User: The target is the HEPN domain-containing protein from Gammaproteobacteria, and the starting binder is an antibody Fv.
Target sequence: MGVPSQEELTQALSTAAKMREQDKDPDHLAKCLLNQHYQLELMNKVVKAAKVYLRSGHGSREHSQLLKAIEQVEQHEHNSTDDLTKRPL
Starting heavy and light chains: VH: QVQLQQSGPELVKPGASVKMSCKASGYTFTDDDIGWVKQRTGQGLEWIGEIDPEFGFAYYNEKFKDKATLTADKSSNTAYMQLSSLTSEDSAVYFCARVSDDLDYALDYWGQGTTVTVSS VL: DIELTQSPASLSASVGETVTITCRASGNIRSYLAWYQQKQGKSPQLLVYKANRLADGVPSRFSGSGSGTQYSLKINSLQPEDFGSYYCQHDHIEMPPTFGGGTKLEIK

The predicted pose of the binder on its target:
């Protein structure tokens, strides 16, 4: 299973958005891809904030950035139980 | 064809601020951080800090935390560095460079440098 | 923070000689060390990353070595275009990056 290129990912997300827009997603593939991608973006921000915290030598500003990134993931999880179709990509 | 094109030389007075730019082309701007390096005439290289253009996270050499501010604009593929409260010690060439994840954070492409001269 | 001590600070050599520049770290940097060449009036250029890996386009007469706290850059059969300044840099994942003080390589 290979990691998709950026072009492959962009095309997949575009196709999924069209499937949702056209109401042609009976197996929920497009829904899952779009929501999991958004969650992955938030997780990538947590990973980056963690890398910056470590590379800074555990700086206090960078610690606060990491905490804020984690809070954004937690906020998304809360909002996901309400309505996943409202989130922009 | 990775290229980092920096803004032109700056002549500024003590106490002023200056903002310089580093425009990236030939790669996906958000994939790698942009690092900034100072070199005073006839002297070595000093690491200033780096910025993640995807999320806007920056971190700095402690020496420069109150001197430099790093930002990035994804829509123009441009990173910026602002230097504040300039003194003669800030007269130097300032380089931007790409921090390559693939090369274990080595600085694989460098801009041509922006010369800042602080004089009365 | 990690301090990098380069030696020698300056070096005179003739075309065709083999030279070695060293970089000593004040703590273990786990081979996260890069070497840069800077010719007078120009931007630095990456030569070596991860202690011993040549960047694309770098001639094979350059080689890096070392581990832990002790690292070297070797230039075999020195060419006229090799004169300039050389800098080591560490970028360990848990420490801010720093540069060595540089080594100026001049024609004897």
């Amino acid at each position: 299973m290979g990691v998709p290129s950026q072009e492959e990912l962009t095309q997949a997300l575009s196709t999924a958005a069209k499937m949702r827009e056209q109401d042609k997603d009976p197996d929920h593939l497009a829904k899952c891809l779009l929501n999991q991608h958004y969650q992955l973006e938030l997780m990538n921000k947590v990973v980056k904030a963690a890398k910056v915290y470590l590379r800074s030598g555990h700086g206090s500003r960078e610690h606060s950035q990491l905490l804020k990134a984690i809070e954004q993931v937690e906020q998304h999880e809360h909002n996901s139980t309400d309505d996943l179709t409202k989130r922009p990509l | 064809q990775v290229q980092l094109q920096q803004s032109g030389p700056e002549l500024v007075k003590p106490g002023a601020s200056v903002k310089m730019s580093c425009k990236a082309s030939g790669y996906t701007f958000t994939d790698d951080d942009i690092g900034w390096v100072k070199q005073r005439t006839g002297q070595g290289l000093e690491w200033i800090g780096e910025i993640d253009p995807e999320f806007g996270f920056a971190y700095y050499n402690e020496k420069f935390k109150d001197k430099a501010t790093l930002t990035a604009d994804k829509s123009s593929n441009t990173a910026y560095m602002q230097l504040s409260s300039l003194t003669s010690e800030d007269s130097a060439v300032y380089f931007c460079a790409r921090v390559s994840d693939d090369l274990d954070y080595a600085l694989d492409y460098w801009g041509q440098g922006t010369t800042v001269t602080v004089s009365s | 923070d990690i301090e990098l001590t380069q030696s020698p600070a300056s070096l005179s050599a003739s075309v065709g000689e083999t030279v070695t520049i060293t970089c000593r770290a004040s703590g273990n940097i786990r081979s996260y060390l890069a070497w840069y060449q800077q010719k007078q009036g120009k931007s630095p250029q990456l030569l070596v990353y991860k202690a011993n890996r040549l960047a694309d386009g770098v001639p094979s007469r350059f080689s890096g070595s070392g581990s832990g706290t002790q690292y070297s850059l070797k230039i075999n059969s020195l060419q006229p275009e090799d004169f300039g300044s050389y800098y080591c840099q560490h970028d360990h994942i848990e420490m801010p990056p720093t540069f060595g003080g540089g080594t100026k390589l001049e024609i004897k």
Residues are numbered sequentially along each chain shown, with H: and L: marking the binder's chains. Structures and binding outcomes here are all computed, not measured. The opening step is L:D91L. What does D91 do beforehand?

Reply: L:D91 sits in CDR-L3 and forms a salt bridge with target R55. With leucine there, the design is predicted to bind better, so L:L91 is carried forward into the reference. The new side chain makes only slight contact with R55, so the contacts don't explain the gain. One inference is that the aspartate is expendable because H:E50 already offers R55 a negative partner.

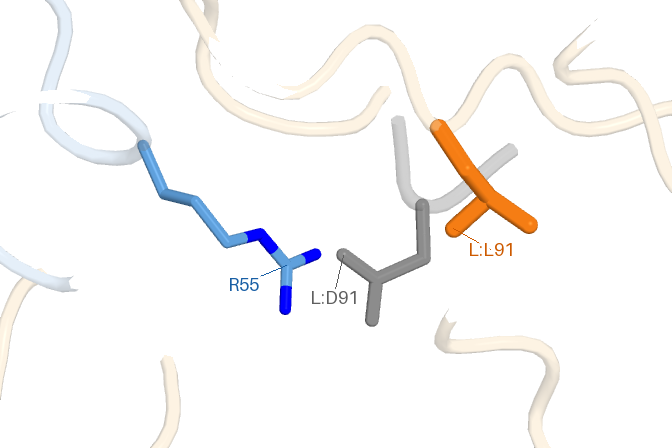
Close-up of L:D91L, with the old side chain in gray, the new one in orange and target R55 in blue. Throughout, dashed lines are the polar contacts of just the one model drawn; the text counts only contacts that most of the models share.

User: From that reference, the next step is H:D33Y/H:E50I/H:D101Y. In the reference, H:D33 in CDR-H1 pairs with target K48 through a salt bridge, H:E50 in CDR-H2 does the same with target R55, and H:D101 in CDR-H3 lightly touches target K51. How does the triple change fare?

Reply: It scores far below the reference, which stays as it was. The prediction no longer places the binder reliably, so there are no new contacts to read. A likely reason is charge: three acidic residues facing a basic patch are replaced by uncharged ones. The step can't say which loss matters most.

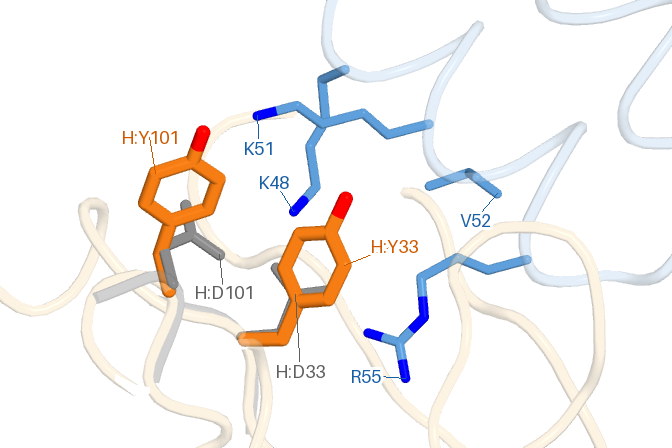
Close-up of H:D33Y and H:D101Y laid onto the earlier design's pose, with target K48, K51, V52 and R55.

User: Then comes H:F55L/H:A58Y/L:L91G. What do those residues touch before the change?

Reply: H:F55, in CDR-H2, packs against target N44, K45 and K48. H:A58, in the same loop, only grazes target E62, and L:L91 has its slight contact with R55. The combination is disfavored by the calculation, and by a wide margin, so the reference is unchanged. No trustworthy binding pose emerges. Losing the aromatic ring at 55 may contribute, but the bulkier residue at 58 and the glycine at 91 arrive with it, and the blame can't be divided.

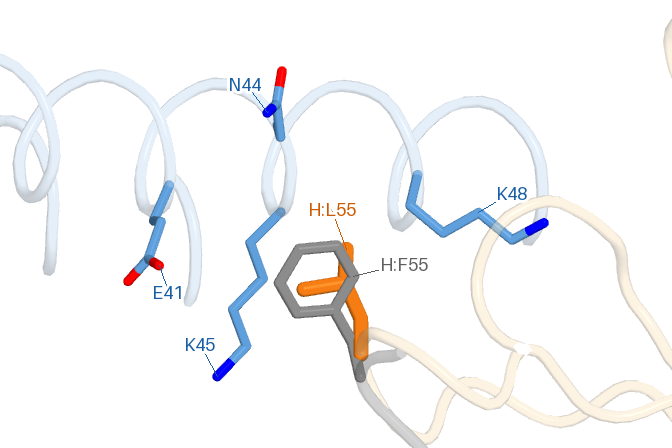
Close-up of H:F55L laid onto the earlier design's pose, with target E41, N44, K45 and K48.

User: What about H:A58V/H:Y59R/L:P96Q? H:Y59 is in CDR-H2, packing on target V52, R55, S56 and E62 and hydrogen bonding to R55. L:P96, in CDR-L3, rests on target S56, and H:A58 still only grazes E62.

Reply: This is a much poorer predicted binder, and the reference holds. The model finds no dependable position for it on the target. An arginine at 59 would bring positive charge to the neighborhood of target R55, which plausibly hurts, though the other two changes could share the responsibility.

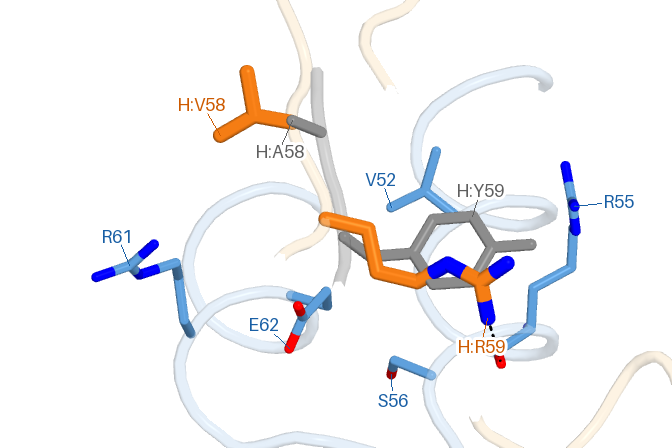
Close-up of H:A58V and H:Y59R, with target V52, R55, S56, R61 and E62.

User: Position 59 changes again in the next step, H:Y59M/L:L91N/L:P96A. The old tyrosine and proline have the contacts just described, and L:L91 lightly touches R55. What happens here?

Reply: The design is predicted to bind worse, and nothing is carried forward. H:M59 keeps its packing on target R55 and S56 but loses V52, E62 and the hydrogen bond to R55. L:N91 still meets R55 only lightly, while L:A96 trades its packing on S56 for a backbone-to-backbone hydrogen bond with R55. Elsewhere, H:F57 gives up its contact with target V52. The thinner contacts around 59 fit the result, since methionine lacks tyrosine's ring and hydroxyl, but the three changes aren't separated.

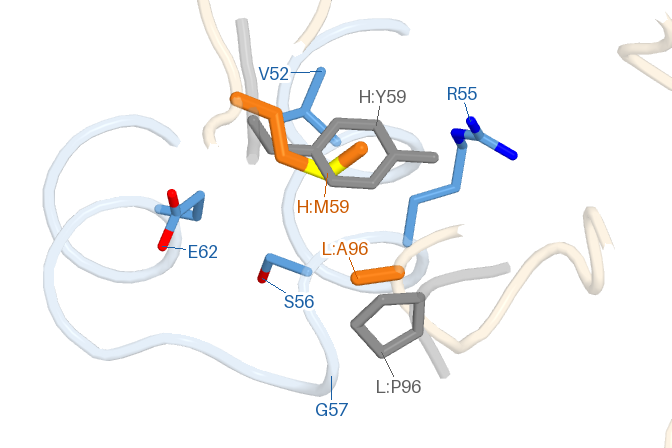
Close-up of H:Y59M and L:P96A, with target V52, R55, S56, G57 and E62.

User: Now a single change, H:D52V. In the reference this CDR-H2 aspartate packs on target K48. Does valine serve as well?

Reply: No, it scores below the reference, which keeps D52. The binder shifts on the target, and H:V52 now packs on the target's own V52. H:F55 moves too, gaining target A49, V52 and Q65 while losing N44, and H:F57 loses K45 and K48. Valine can't offer a negative charge to the lysine-rich surface, which is a probable reason for the drop.

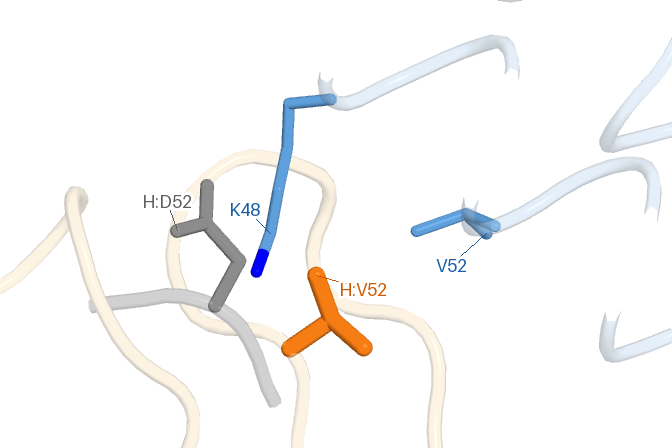
Close-up of H:D52V, with target K48 and V52.

User: The next step stays within CDR-L3: L:I93L/L:E94F/L:M95G. L:I93 makes a backbone-to-backbone hydrogen bond with target R55, L:E94 packs on target L54, and L:M95 brushes L54 and R55. What is the verdict?

Reply: The triple change is strongly disfavored by the calculation, so the reference remains. Yet the modelled contacts look healthy. L:L93 keeps the backbone bond and also packs on L54 and R55, L:F94 still packs on L54, and L:G95 gains a backbone-to-backbone hydrogen bond with L54. Those contacts don't explain the result. Glycine's flexibility might loosen the loop, but that is only a guess, and the step isolates no single change.

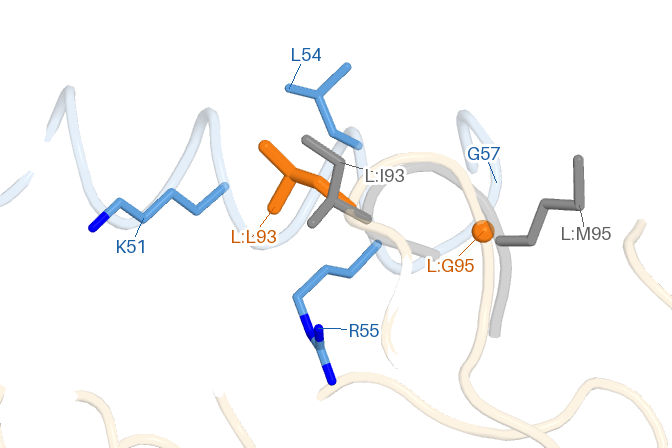
Close-up of L:I93L and L:M95G, with target K51, L54, R55 and G57.

User: How about H:F55Q/L:E94T/L:P96R? The old residues are the phenylalanine on target N44, K45 and K48, the glutamate on L54 and the proline on S56.

Reply: It comes out far worse than the reference, which is kept. No credible pose is predicted, so replacement contacts can't be described. Glutamine is polar and has no ring to lay against the lysine side chains, while L:R96 adds positive charge close to a basic surface. Either could matter, and the step doesn't tell them apart.

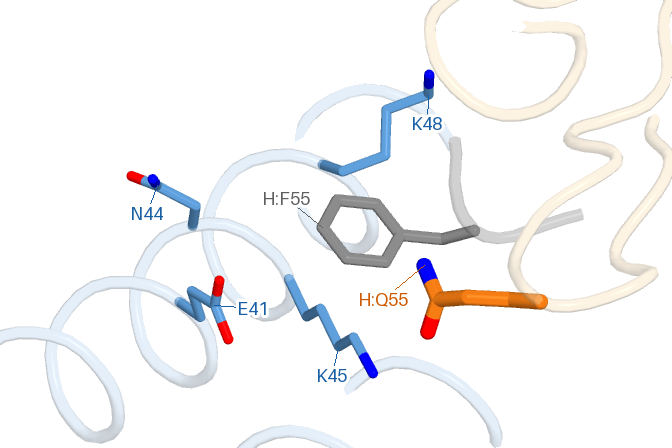
Close-up of H:F55Q, with target E41, N44, K45 and K48.

User: The following step changes position 55 alone: H:F55G. The phenylalanine's contacts are still target N44, K45 and K48. How much rides on them?

Reply: A great deal, it seems: the glycine version is predicted to bind far worse, and F55 stays in the reference. The binder has no reliable predicted placement. With nothing else altered, the loss belongs to this position. Glycine has no side chain to fill the space the phenylalanine occupied, which is the simplest explanation.

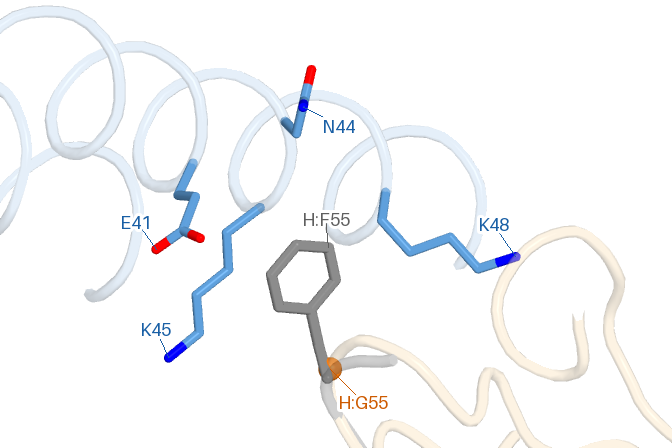
Close-up of H:F55G laid onto the earlier design's pose, with target E41, N44, K45 and K48.

User: Next is glycine on the light chain, L:I93G. The recorded contact of I93 is a backbone one, the hydrogen bond to R55. Could glycine keep it?

Reply: In principle glycine has the backbone for it, but the design scores far below the reference and I93 is retained. The model doesn't settle on a convincing pose. It appears that the side chain matters even though the listed contact is made by the backbone, perhaps because glycine leaves the loop too flexible.

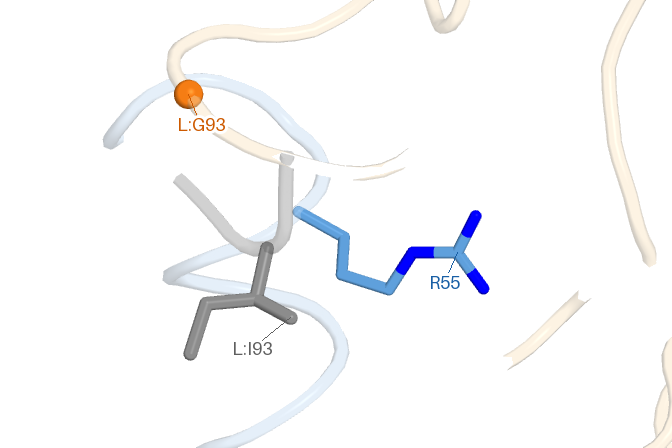
Close-up of L:I93G laid onto the earlier design's pose, with target R55.

User: And L:I93V, at the same position, with the same backbone hydrogen bond to R55 at stake?

Reply: The calculation rates it about level with the reference, so the isoleucine stays. L:V93 preserves the backbone-to-backbone hydrogen bond with R55. Valine is slightly smaller but similarly greasy and branched, which probably explains why so little changes.

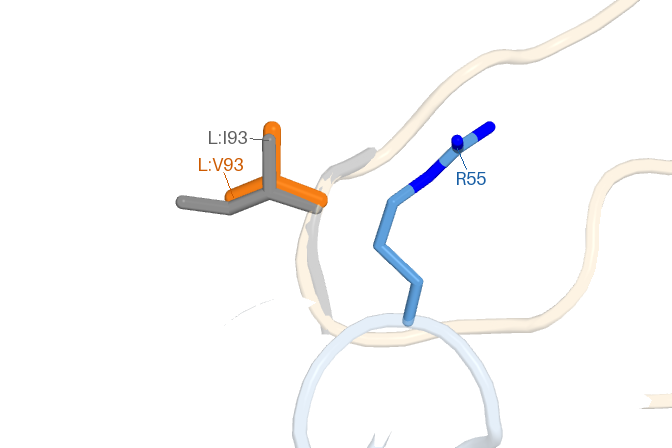
Close-up of L:I93V, with target R55.

User: The next step is H:D52W/H:Y59W/L:P97I. D52 packs on target K48; Y59 covers target V52, R55, S56 and E62 and hydrogen bonds to R55; L:P97 lightly touches R55. Do the larger aromatics help?

Reply: They don't in this combination: it is a far poorer predicted binder, and the reference is unchanged. The pose can't be trusted, so no new contacts are claimed. Tryptophan at 52 removes a negative charge near K48 and adds considerable bulk, a plausible source of trouble, but the changes at 59 and 97 remain possible contributors.

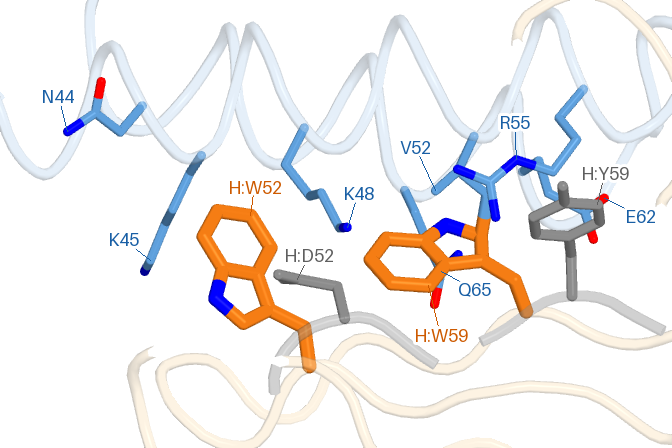
Close-up of H:D52W and H:Y59W, with target N44, K45, K48, V52, R55, E62 and Q65.

User: Now H:D33E/H:F55I/H:F57Y, which are milder substitutions. D33 has its salt bridge with K48, F55 packs on N44, K45 and K48, and F57, also in CDR-H2, packs on target K45, K48, A49, V52 and Q65. Is similarity enough?

Reply: It isn't, since the calculation disfavors this set heavily and nothing is carried forward. Again there is no dependable pose. Glutamate keeps the charge at 33 and tyrosine keeps a ring at 57, whereas isoleucine loses the ring at 55. That makes 55 a reasonable suspect, though the step can't prove it.

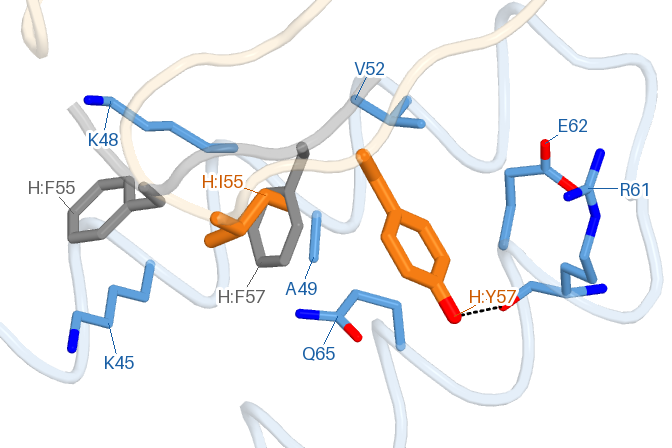
Close-up of H:F55I and H:F57Y, with target K45, K48, A49, V52, R61, E62 and Q65.

User: L:H92S comes next. Does this CDR-L3 histidine touch the target at all?

Reply: It has no steady contact with the target in the reference. Even so, serine there is predicted to bind far worse, and H92 is kept. The binder loses its reliable placement. Direct contacts offer no explanation. The larger, aromatic histidine may help hold the loop in shape, but that is an inference.

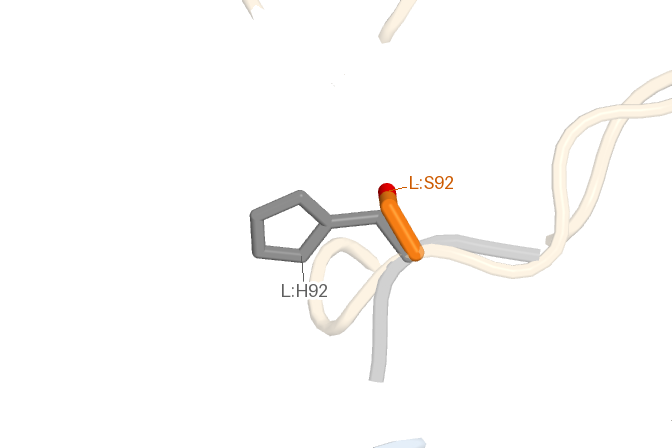
Close-up of L:H92S laid onto the earlier design's pose, with no target residue near enough to be drawn.

User: The next step is H:E54K/H:D101E/L:I93L. E54, in CDR-H2, has no steady target contact, D101 barely reaches K51, and I93 holds its backbone bond with R55. What does the model say?

Reply: This one scores above the reference, so K54, E101 and L93 all join it, alongside L91. H:K54 forms a salt bridge with target E41, H:E101 forms one with target K51, and L:L93 keeps the backbone-to-backbone hydrogen bond with R55. Better charge matching is a likely reason, with glutamate's longer side chain perhaps helping at 101. The gain belongs to the trio until a change is tested alone.

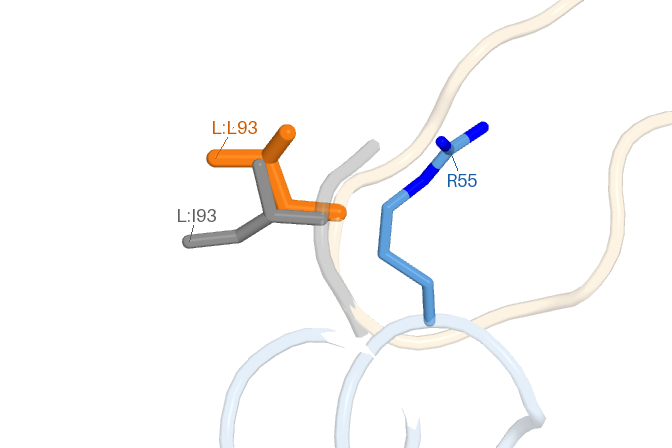
Close-up of L:I93L, with target R55.

User: On the updated reference, the step is H:F55R. F55 still packs on N44, K45 and K48. Can arginine replace it?

Reply: The prediction is far worse, and the reference keeps F55. No believable pose is found. Arginine is large enough to fill space, but it brings positive charge toward two lysines, so repulsion is a sensible inference along with the lost ring.

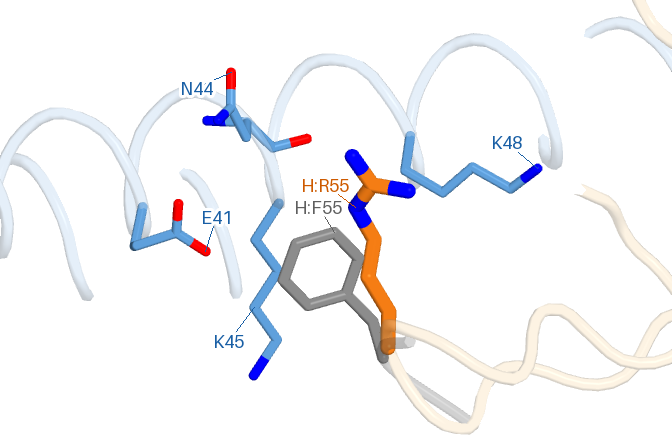
Close-up of H:F55R laid onto the earlier design's pose, with target E41, N44, K45 and K48.

User: Then H:K54N, which removes the lysine that pairs with target E41. Is that salt bridge essential?

Reply: Apparently not: the two designs are predicted to bind about equally well, and the reference retains K54. H:N54 has no steady contact with the target. The E41 salt bridge therefore seems to add little by itself, possibly because it lies apart from the main basic patch.

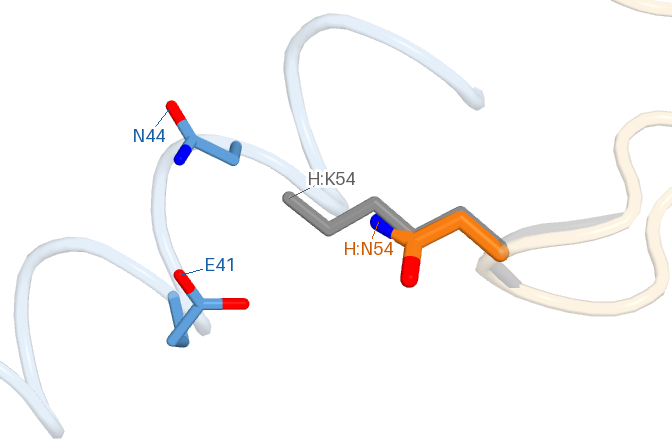
Close-up of H:K54N, with target E41 and N44.

User: The next step is H:D52Q/H:K54T/L:M95L. D52 packs on K48, K54 pairs with E41, and L:M95 lightly touches target L54, R55 and G57. Where does it land?

Reply: Far below the reference, which again stands. The model gives no secure pose. Since losing K54's charge alone is tolerated, the replacement of D52's negative charge near K48 is a more likely factor, but the change at L:M95 is untested alone and can't be excluded.

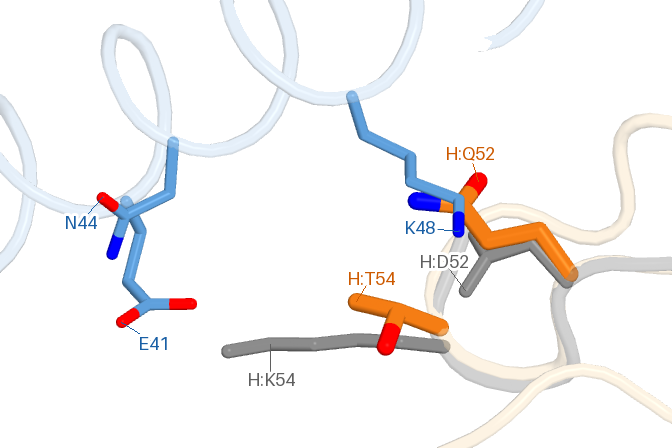
Close-up of H:D52Q and H:K54T laid onto the earlier design's pose, with target E41, N44 and K48.

User: Which design is the overall best, then?

Reply: It is the reference carrying H:E54K/H:D101E/L:D91L/L:I93L. It is predicted to bind far better than the start, with moderate confidence in its modelled interface.
Best design, heavy and light chains: VH: QVQLQQSGPELVKPGASVKMSCKASGYTFTDDDIGWVKQRTGQGLEWIGEIDPKFGFAYYNEKFKDKATLTADKSSNTAYMQLSSLTSEDSAVYFCARVSEDLDYALDYWGQGTTVTVSS VL: DIELTQSPASLSASVGETVTITCRASGNIRSYLAWYQQKQGKSPQLLVYKANRLADGVPSRFSGSGSGTQYSLKINSLQPEDFGSYYCQHLHLEMPPTFGGGTKLEIK

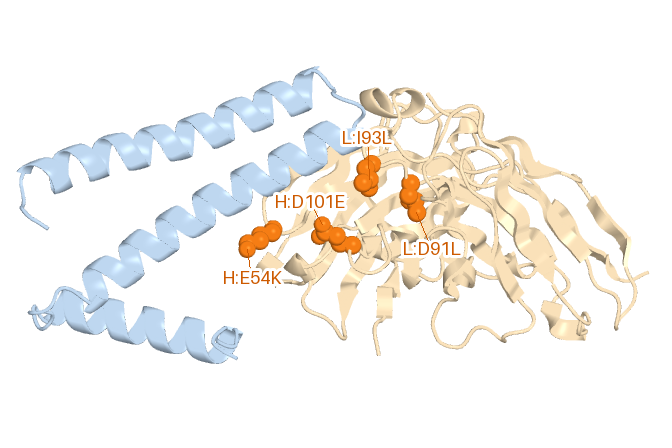
The whole final complex, with the target pale blue, the binder pale orange and the side chains that differ from the start shown as orange spheres.

User: What does this target want from a binder?

Reply: The predictions favor an acidic and aromatic heavy-chain surface against the target's basic helix, supported by a well-shaped CDR-L3.

H:F55 is the clearest anchor. Glycine and arginine each fail there alone, and leucine, isoleucine and glutamine fail in company, so keep the phenylalanine over N44, K45 and K48. Nearby, H:D52 should stay acidic: valine alone is worse, and the combinations that remove its charge do badly. H:D33 and H:E50 form salt bridges with K48 and R55, and keeping them is prudent, although they are changed only in groups. The same caution applies to H:F57 and to H:Y59, whose ring and hydroxyl suit the area around R55. At H:101, glutamate reaches K51 in the best design, but its separate contribution is unknown.

On the light chain, position 93 favors a greasy side chain: valine matches isoleucine, leucine sits in the best design, and glycine fails. L:H92 should be kept despite having no direct contact. L:D91 is better as leucine, so not every salt bridge is worth preserving. H:54 is forgiving, with lysine and asparagine nearly equal.

What to avoid is glycine at H:55 or L:93, and positive charge at H:55. Be wary of it at H:59 and L:96 too, where arginine appears only in failing combinations. Changes at L:94, L:95 and L:97 also come only in groups that do worse, so their individual roles stay open.